Researcher: The site is a helix and its neighbouring loop, where positively charged arginines and lysine lie among small and polar side chains. A binder has to pair with those charges while finding enough nonpolar surface to bury. The target is a LexA repressor DNA-binding domain-containing protein from Peptoclostridium.

Its sequence is: MYGRSCEEYCSETLRSDMIVFIRECQSMGYCPSRKEIGAKVGRAPSVVNKHLHRMANDGVLELKGVRRIEFL

The starting minibinder, of 81 residues, is: SISFEEFLEEQLEMAEDYPPEEQRIFREFLEEVAGLVSRGASREDFERLFDRYRRRARGLSPKGREFMEAMIDMFIDFFLQ

Here is the predicted structure of the unmutated complex.
């Protein structure tokens, strides 16, 4: 926590929780919606969507159409 | 990257799960943003619009406020800066 803002720390935890959940869903053969991800991590779907696009810009994943997420 | 049209589609889809009164406010916001984009509006015009909708968001549920703030933040991040 020292040397890091609360917002940066919370974003890294949120990103990690989202990735874990999405990978679990994909291992079961489906891609979760922003709503389903939001319900899992306790955030609005618009917050989830913002972070998905940030992760795509960062090269963590690729968003292929509305429903497909591919980890890189 | 995301196009503005894709941004609108994503926000409208996500808004469907909110109460009708909140959905109306989200749609009004997105229509006004689209109008400014279409006219090539100045940064100051967008900032005034965002300030107005931040104030309107004070009357929304906590989740509705979070939604509005996330739409504003994402638009700034991907289309203004």
């Amino acid at each position: 926590m020292y040397g890091r803002s609360c917002e940066e720390y919370c974003s890294e935890t949120l990103r990690s929780d989202m990735i874990v959940f999405i990978r679990e869903c994909q291992s079961m053969g489906y891609c979760p919606s922003r709503k389903e991800i939001g319900a899992k991590v306790g955030r609005a779907p618009s917050v989830v969507n913002k972070h998905l696009h940030r992760m795509a810009n960062d090269g963590v994943l690729e968003l292929k159409g509305v429903r497909r997420i591919e980890f890189l | 990257s995301i196009s503005f049209e894709e941004f609108l589609e994503e926000q409208l889809e996500m808004a469907e799960d909110y109460p009708p009164e909140e959905q109306r406010i989200f749609r009004e916001f997105l229509e006004e943003v689209a109008g400014l984009v279409s006219r090539g509006a100045s940064r100051e015009d967008f900032e005034r619009l965002f300030d107005r909708y931040r104030r309107r968001a004070r009357g929304l549920s906590p989740k509705g406020r979070e939604f509005m703030e996330a739409m504003i933040d994402m638009f700034i991040d991907f289309f203004l800066q």

Modeller: The structures and binding effects here are all computed, and would need experiments to confirm them. The binder meets the target mainly through its first and fourth helices. Each design is made from, and compared with, the best so far, which is the baseline.

Researcher: Would threonine in place of the binder's Ala70 make predicted binding weaker or stronger?

Modeller: Stronger, most likely. Alanine, in the fourth helix, rests against the target's Ser46 and Val47. Threonine keeps both and reaches Lys50, plausibly filling spare room beside these partly polar neighbours. The binder's Lys63 and Glu66 lose hydrogen bonds to the target's backbone, and its Asp17 stops packing against target Lys35. Even so, Thr70 joins the baseline.

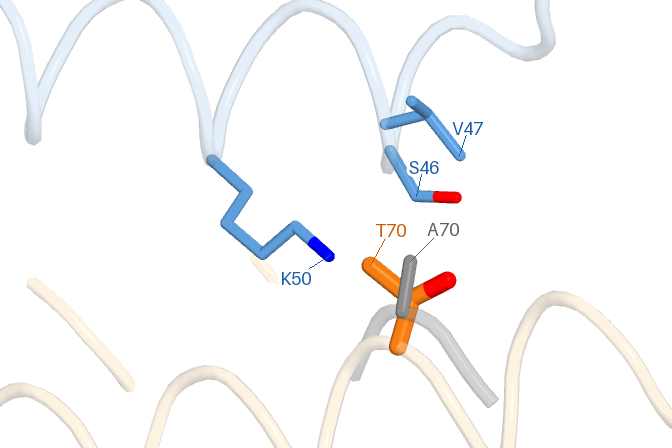
Threonine in place of Ala70 beside Ser46, Val47 and Lys50, with the old side chain gray, the new one orange and target residues blue. Throughout, dashed lines are the polar contacts of just the one model drawn; some don't hold up in repeat predictions, and the text doesn't count them.

Researcher: Is predicted binding diminished with glutamine in place of Glu10, asparagine in place of Asp17 and leucine in place of Phe78?

Modeller: Yes, greatly. In the baseline, Glu10 hydrogen-bonds to the target's Asn49 and His53, Asp17 forms a salt bridge with its Lys35, and Phe78 lies against its His53 and Arg54. Two negative charges and a ring go together, and no reliable bound structure emerges, so the blame cannot be divided.

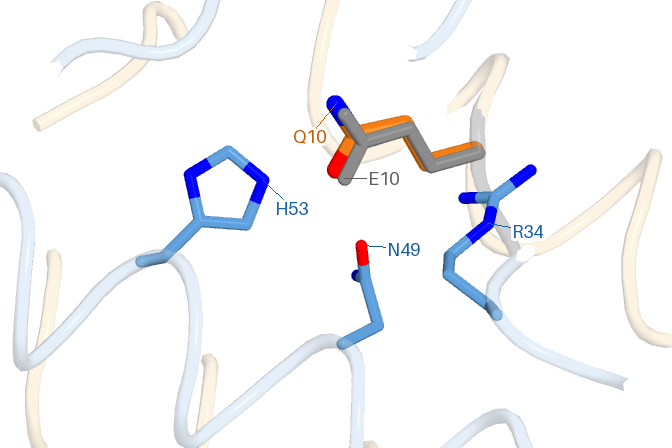
Glutamine in place of Glu10, laid onto the earlier pose, with target Arg34, Asn49 and His53.

Researcher: Does phenylalanine in place of Met14 reduce modelled binding?

Modeller: No, it increases it in the prediction. Both side chains reach from the first helix to the target's Pro45, Ser46 and Asn49. With the partners unchanged, the gain may come from a rigid ring fitting better, as aromatic rings often do against proline. Binder Glu10 loses its packing against target His53, and binder Glu13 its salt bridge to Arg34, but Phe14 is carried forward.

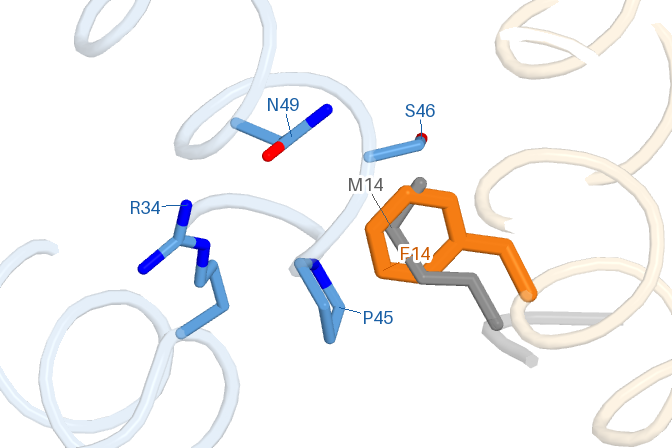
Phenylalanine in place of Met14, with target Arg34, Pro45, Ser46 and Asn49.

Researcher: Would aspartate in place of Glu10, leucine in place of Gln11 and tyrosine in place of Asp73 weaken or strengthen binding?

Modeller: The prediction is much weaker binding, with no dependable placement. Previously, Glu10 bonds to target Asn49 and His53, Gln11 grazes that asparagine, and Asp73 pairs with target Lys50. Losing that salt bridge could matter, but no mutation is isolated.

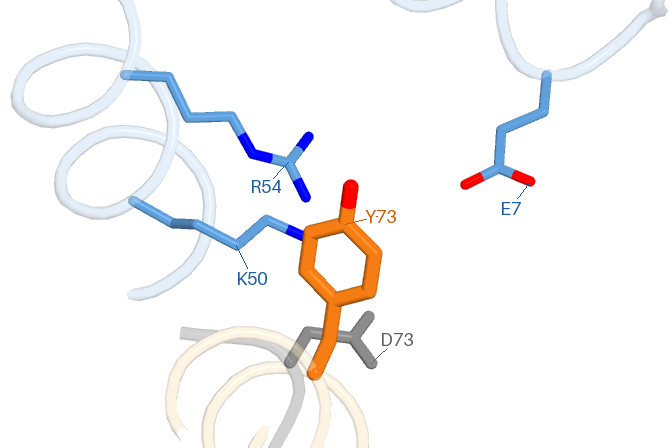
Tyrosine in place of Asp73, laid onto the earlier pose, with target Glu7, Lys50 and Arg54.

Researcher: Is binding diminished with lysine in place of Ile2?

Modeller: Yes, predicted binding falls sharply. Isoleucine, in the binder's opening loop, leans on the target's His53, whereas lysine hardly meets it. A charged tip that prefers water probably makes a poor cover for that ring.

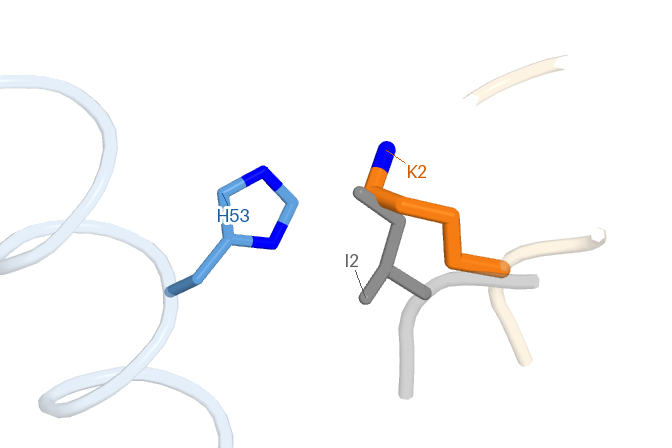
Lysine in place of Ile2, with target His53.

Researcher: Does asparagine in place of Asp17, on its own, reduce binding?

Modeller: Yes, the computed loss is large, and the binder's position becomes uncertain. Asparagine has nearly the shape of this first-helix aspartate but lacks its charge, which suggests that the salt bridge to target Lys35 matters in this baseline.

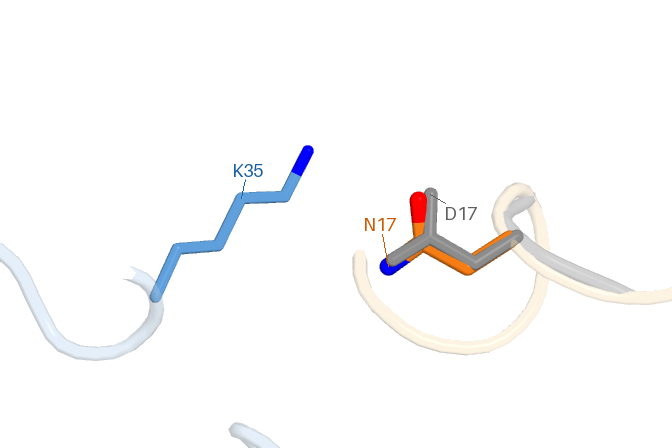
Asparagine in place of Asp17, laid onto the earlier pose, with target Lys35.

Researcher: Would a design with asparagine in place of Tyr18 bind more weakly or more strongly?

Modeller: Far more weakly, by prediction, and without a settled pose. This loop tyrosine only brushes the target's Ser46, so its contacts do not explain the loss. It may support the binder's own shape.

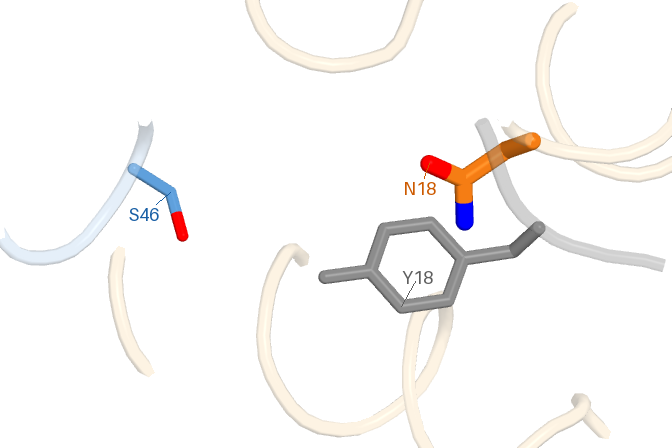
Asparagine in place of Tyr18, with target Ser46.

Researcher: Is binding diminished with glutamate in place of Asp73?

Modeller: No, it is predicted to be about the same. Either acid forms a salt bridge from the fourth helix to the target's Lys50, whose flexibility probably accommodates the extra length. The baseline keeps Asp73.

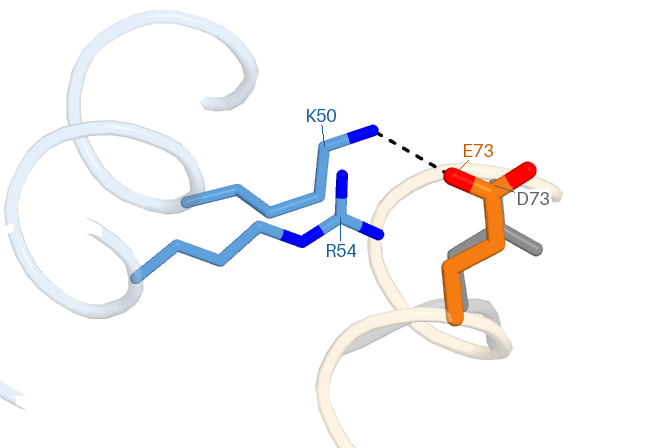
Glutamate in place of Asp73, with target Lys50 and Arg54.

Researcher: Does histidine in place of Phe14 reduce binding?

Modeller: Yes, modelled binding drops steeply, leaving no trustworthy arrangement. Phenylalanine covers the target's Pro45, Ser46 and Asn49. Histidine is aromatic too, but smaller and more polar. Since methionine also serves here, the patch seems to favor nonpolar bulk.

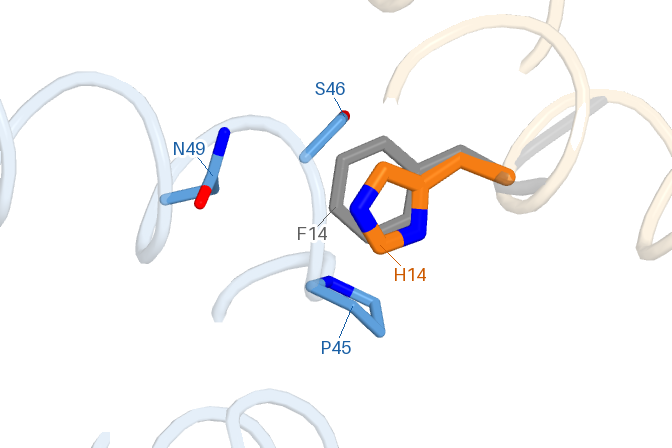
Histidine in place of Phe14, laid onto the earlier pose, with target Pro45, Ser46 and Asn49.

Researcher: Would methionine in place of Ile2 make predicted binding weaker or stronger?

Modeller: Probably neither; the two are computed to be roughly equal. Methionine lies against target His53 as isoleucine does, so another sizeable nonpolar side chain apparently suffices. Ile2 stays in the baseline.

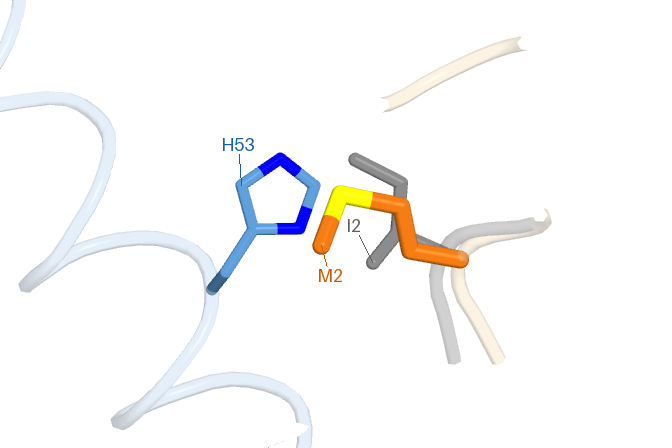
Methionine in place of Ile2, with target His53.

Researcher: Is binding diminished with lysine in place of Glu10?

Modeller: Yes, severely in the prediction, which cannot place the binder reliably. Glutamate can accept hydrogen bonds from the target's Asn49 and His53. Lysine cannot, and its charge may be repelled by this already positive surface.

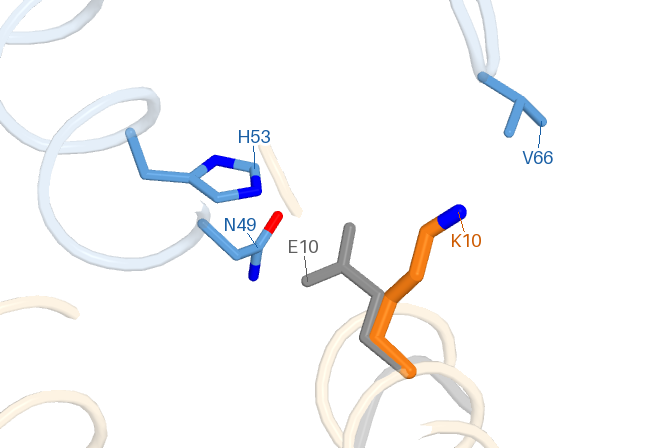
Lysine in place of Glu10, laid onto the earlier pose, with target Asn49, His53 and Val66.

Researcher: Does threonine in place of Ile2 reduce binding?

Modeller: Yes, it is expected to. Threonine still touches target His53 and even adds a hydrogen bond to it. That bond presumably fails to repay the loss of nonpolar surface.

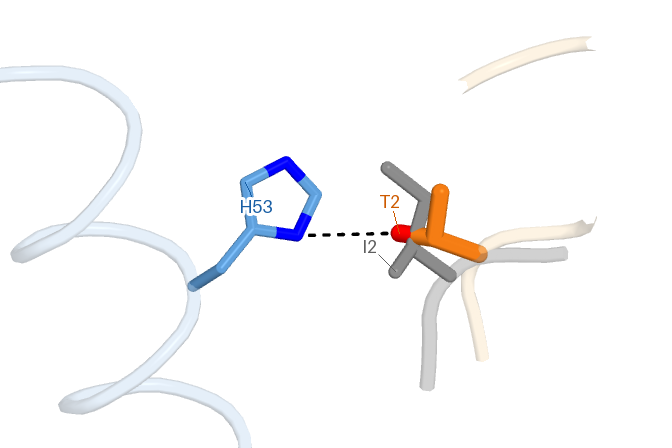
Threonine in place of Ile2, with target His53.

Researcher: Would lysine in place of Gln11 give weaker or stronger binding?

Modeller: Much weaker, the prediction says, with no clear docking position. This first-helix glutamine only skims target Asn49, so lost contacts explain little. Added positive charge near a positive site is a possible cause.

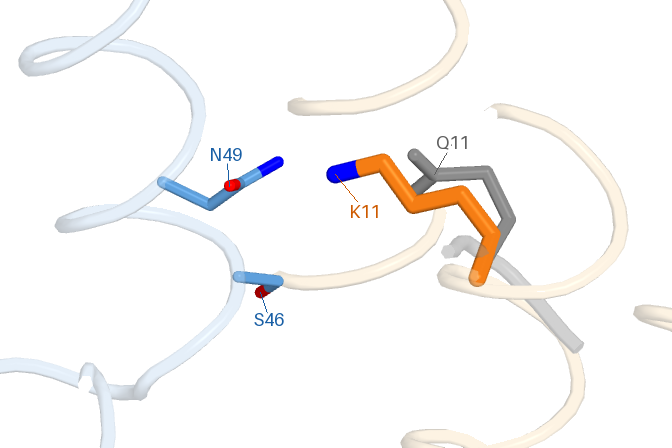
Lysine in place of Gln11, laid onto the earlier pose, with target Ser46 and Asn49.

Researcher: Is binding diminished with glutamate in place of Asp17, valine in place of Asp77 and glutamate in place of Phe78?

Modeller: Yes, computed binding is far poorer, and the new contacts are uncertain. In the baseline, the two aspartates pair with target Lys35 and Arg54 respectively, and Phe78 meets target His53, Arg54 and Asn57. Valine cannot form a salt bridge, but any of the mutations could contribute.

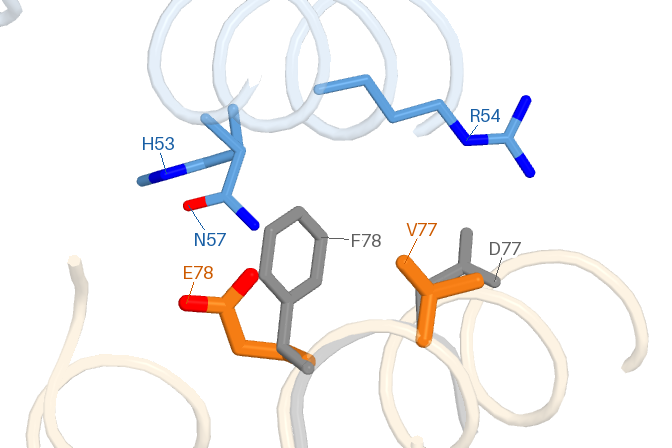
Glutamate in place of Phe78 and valine in place of Asp77, laid onto the earlier pose, with target His53, Arg54 and Asn57.

Researcher: Do leucine in place of Val33, alanine in place of Asp51 and leucine in place of Met74 reduce binding?

Modeller: Yes, the predicted reduction is large, with no convincing complex. Met74 lies against target Lys50 and His53, where branched leucine may fit less well. The binder's Val33 and Asp51, in its second and third helices, have no lasting target contact but could affect folding, so the cause stays open.

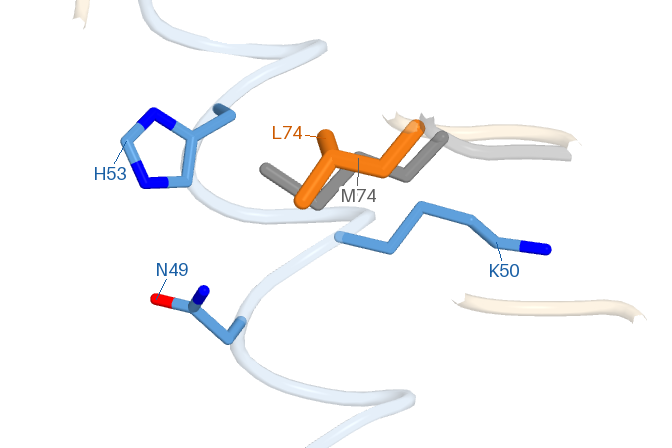
Leucine in place of Met74, with target Asn49, Lys50 and His53.

Researcher: Would leucine in place of Ile2, valine in place of Glu10 and alanine in place of Asp73 weaken or strengthen binding?

Modeller: They are predicted to weaken it greatly and leave the pose unresolved. Leucine might preserve the packing against target His53, but valine and alanine cannot reproduce the acids' bonds to its Asn49, His53 and Lys50. That is a plausible explanation, though the effects are not separated.

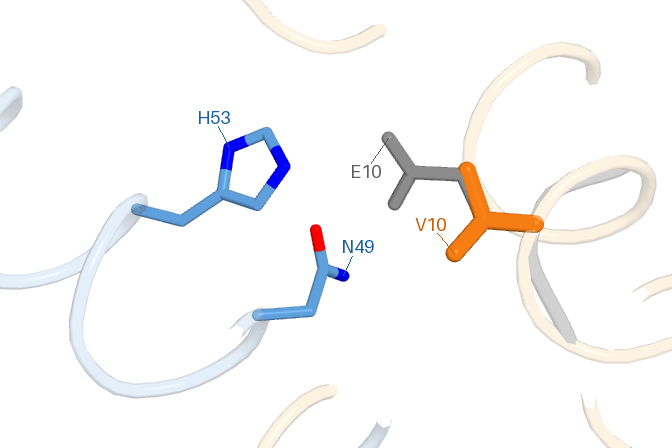
Valine in place of Glu10, laid onto the earlier pose, with target Asn49 and His53.

Researcher: Is binding diminished with tyrosine in place of Phe78?

Modeller: Yes, modelled binding is diminished. Near the end of the fourth helix, tyrosine keeps contact with target His53 and hydrogen-bonds to it, but gives up Arg54 and Asn57. The binder's Ile2 also loses its hold on that histidine. The new bond seems to cost too much packing.

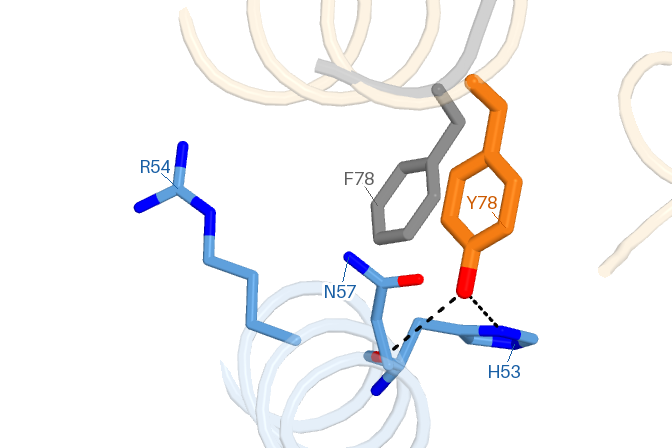
Tyrosine in place of Phe78, with target His53, Arg54 and Asn57.

Researcher: Do tyrosine in place of Ile2, aspartate in place of Glu10 and asparagine in place of Phe78 reduce binding?

Modeller: No, together they increase predicted binding. Tyr2 maintains the packing against target His53. The shorter Asp10 loses both hydrogen bonds and scarcely reaches target Asn49, while Asn78 trades phenylalanine's packing for a hydrogen bond to target Asn57. Binder Asp73 also gains packing against Lys50. Ring-to-ring contact and paired amides may outweigh the losses, but no single mutation can take the credit. All three enter the baseline.

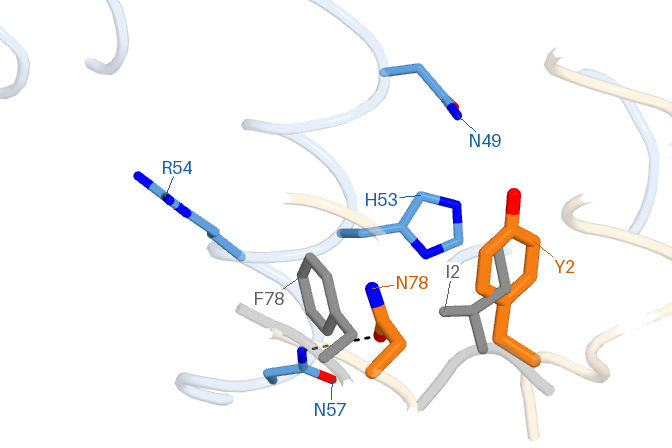
Asparagine in place of Phe78 and tyrosine in place of Ile2, with target Asn49, His53, Arg54 and Asn57.

Researcher: Would arginine in place of Glu66 make binding weaker or stronger?

Modeller: Far weaker is the expectation, with no secure bound position. From the fourth helix, glutamate forms a salt bridge with target Arg43 and rests against Val47. Reversing the charge probably turns attraction into repulsion, so Glu66 stays.

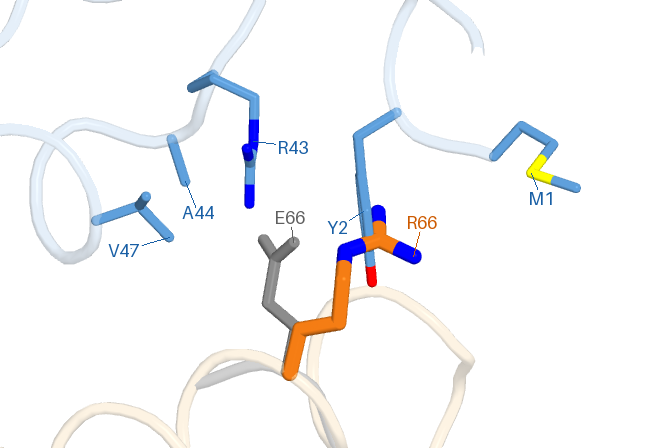
Arginine in place of Glu66, laid onto the earlier pose, with target Met1, Tyr2, Arg43, Ala44 and Val47.

Researcher: Which design is best overall?

Modeller: The one carrying Tyr2, Asp10, Phe14, Thr70 and Asn78. It is predicted to bind far better than the starting design, and its interface is modelled with confidence.

Its sequence is: SYSFEEFLEDQLEFAEDYPPEEQRIFREFLEEVAGLVSRGASREDFERLFDRYRRRARGLSPKGREFMETMIDMFIDNFLQ

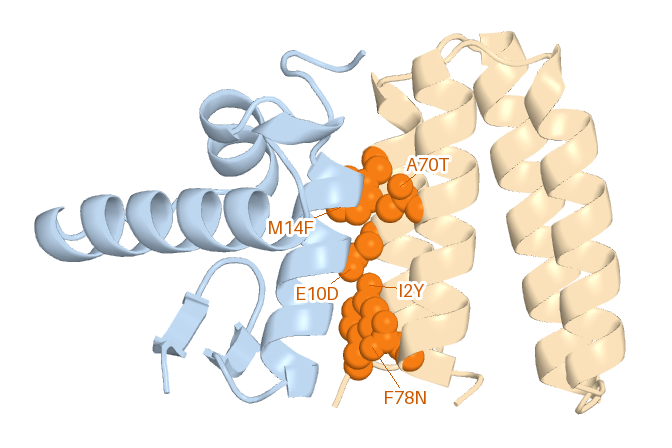
The final complex, with the target pale blue, the binder pale orange and side chains that differ from the start as orange spheres.

Researcher: What does this target want from a binder?

Modeller: The predictions favor acids at binder positions 66, 73 and 77, facing the target's Arg43, Lys50 and Arg54, with either acid serving at 73. For packing, they favor Phe14 over target Pro45, Ser46 and Asn49, and Thr70 against its Ser46, Val47 and Lys50, flanked by the binder's Phe67 and Met74. Position 2 suits a sizeable, largely nonpolar side chain against target His53. Asn78, bonded to target Asn57, has support only in combination with Tyr2 and Asp10.

They disfavor positive charge at binder positions 2, 10, 11 and 66, as well as threonine at 2, histidine at 14 and tyrosine at 78. They also favor keeping Asp17 and Tyr18, although neither is among the final design's main contacts, since asparagine at either position brings a large predicted loss.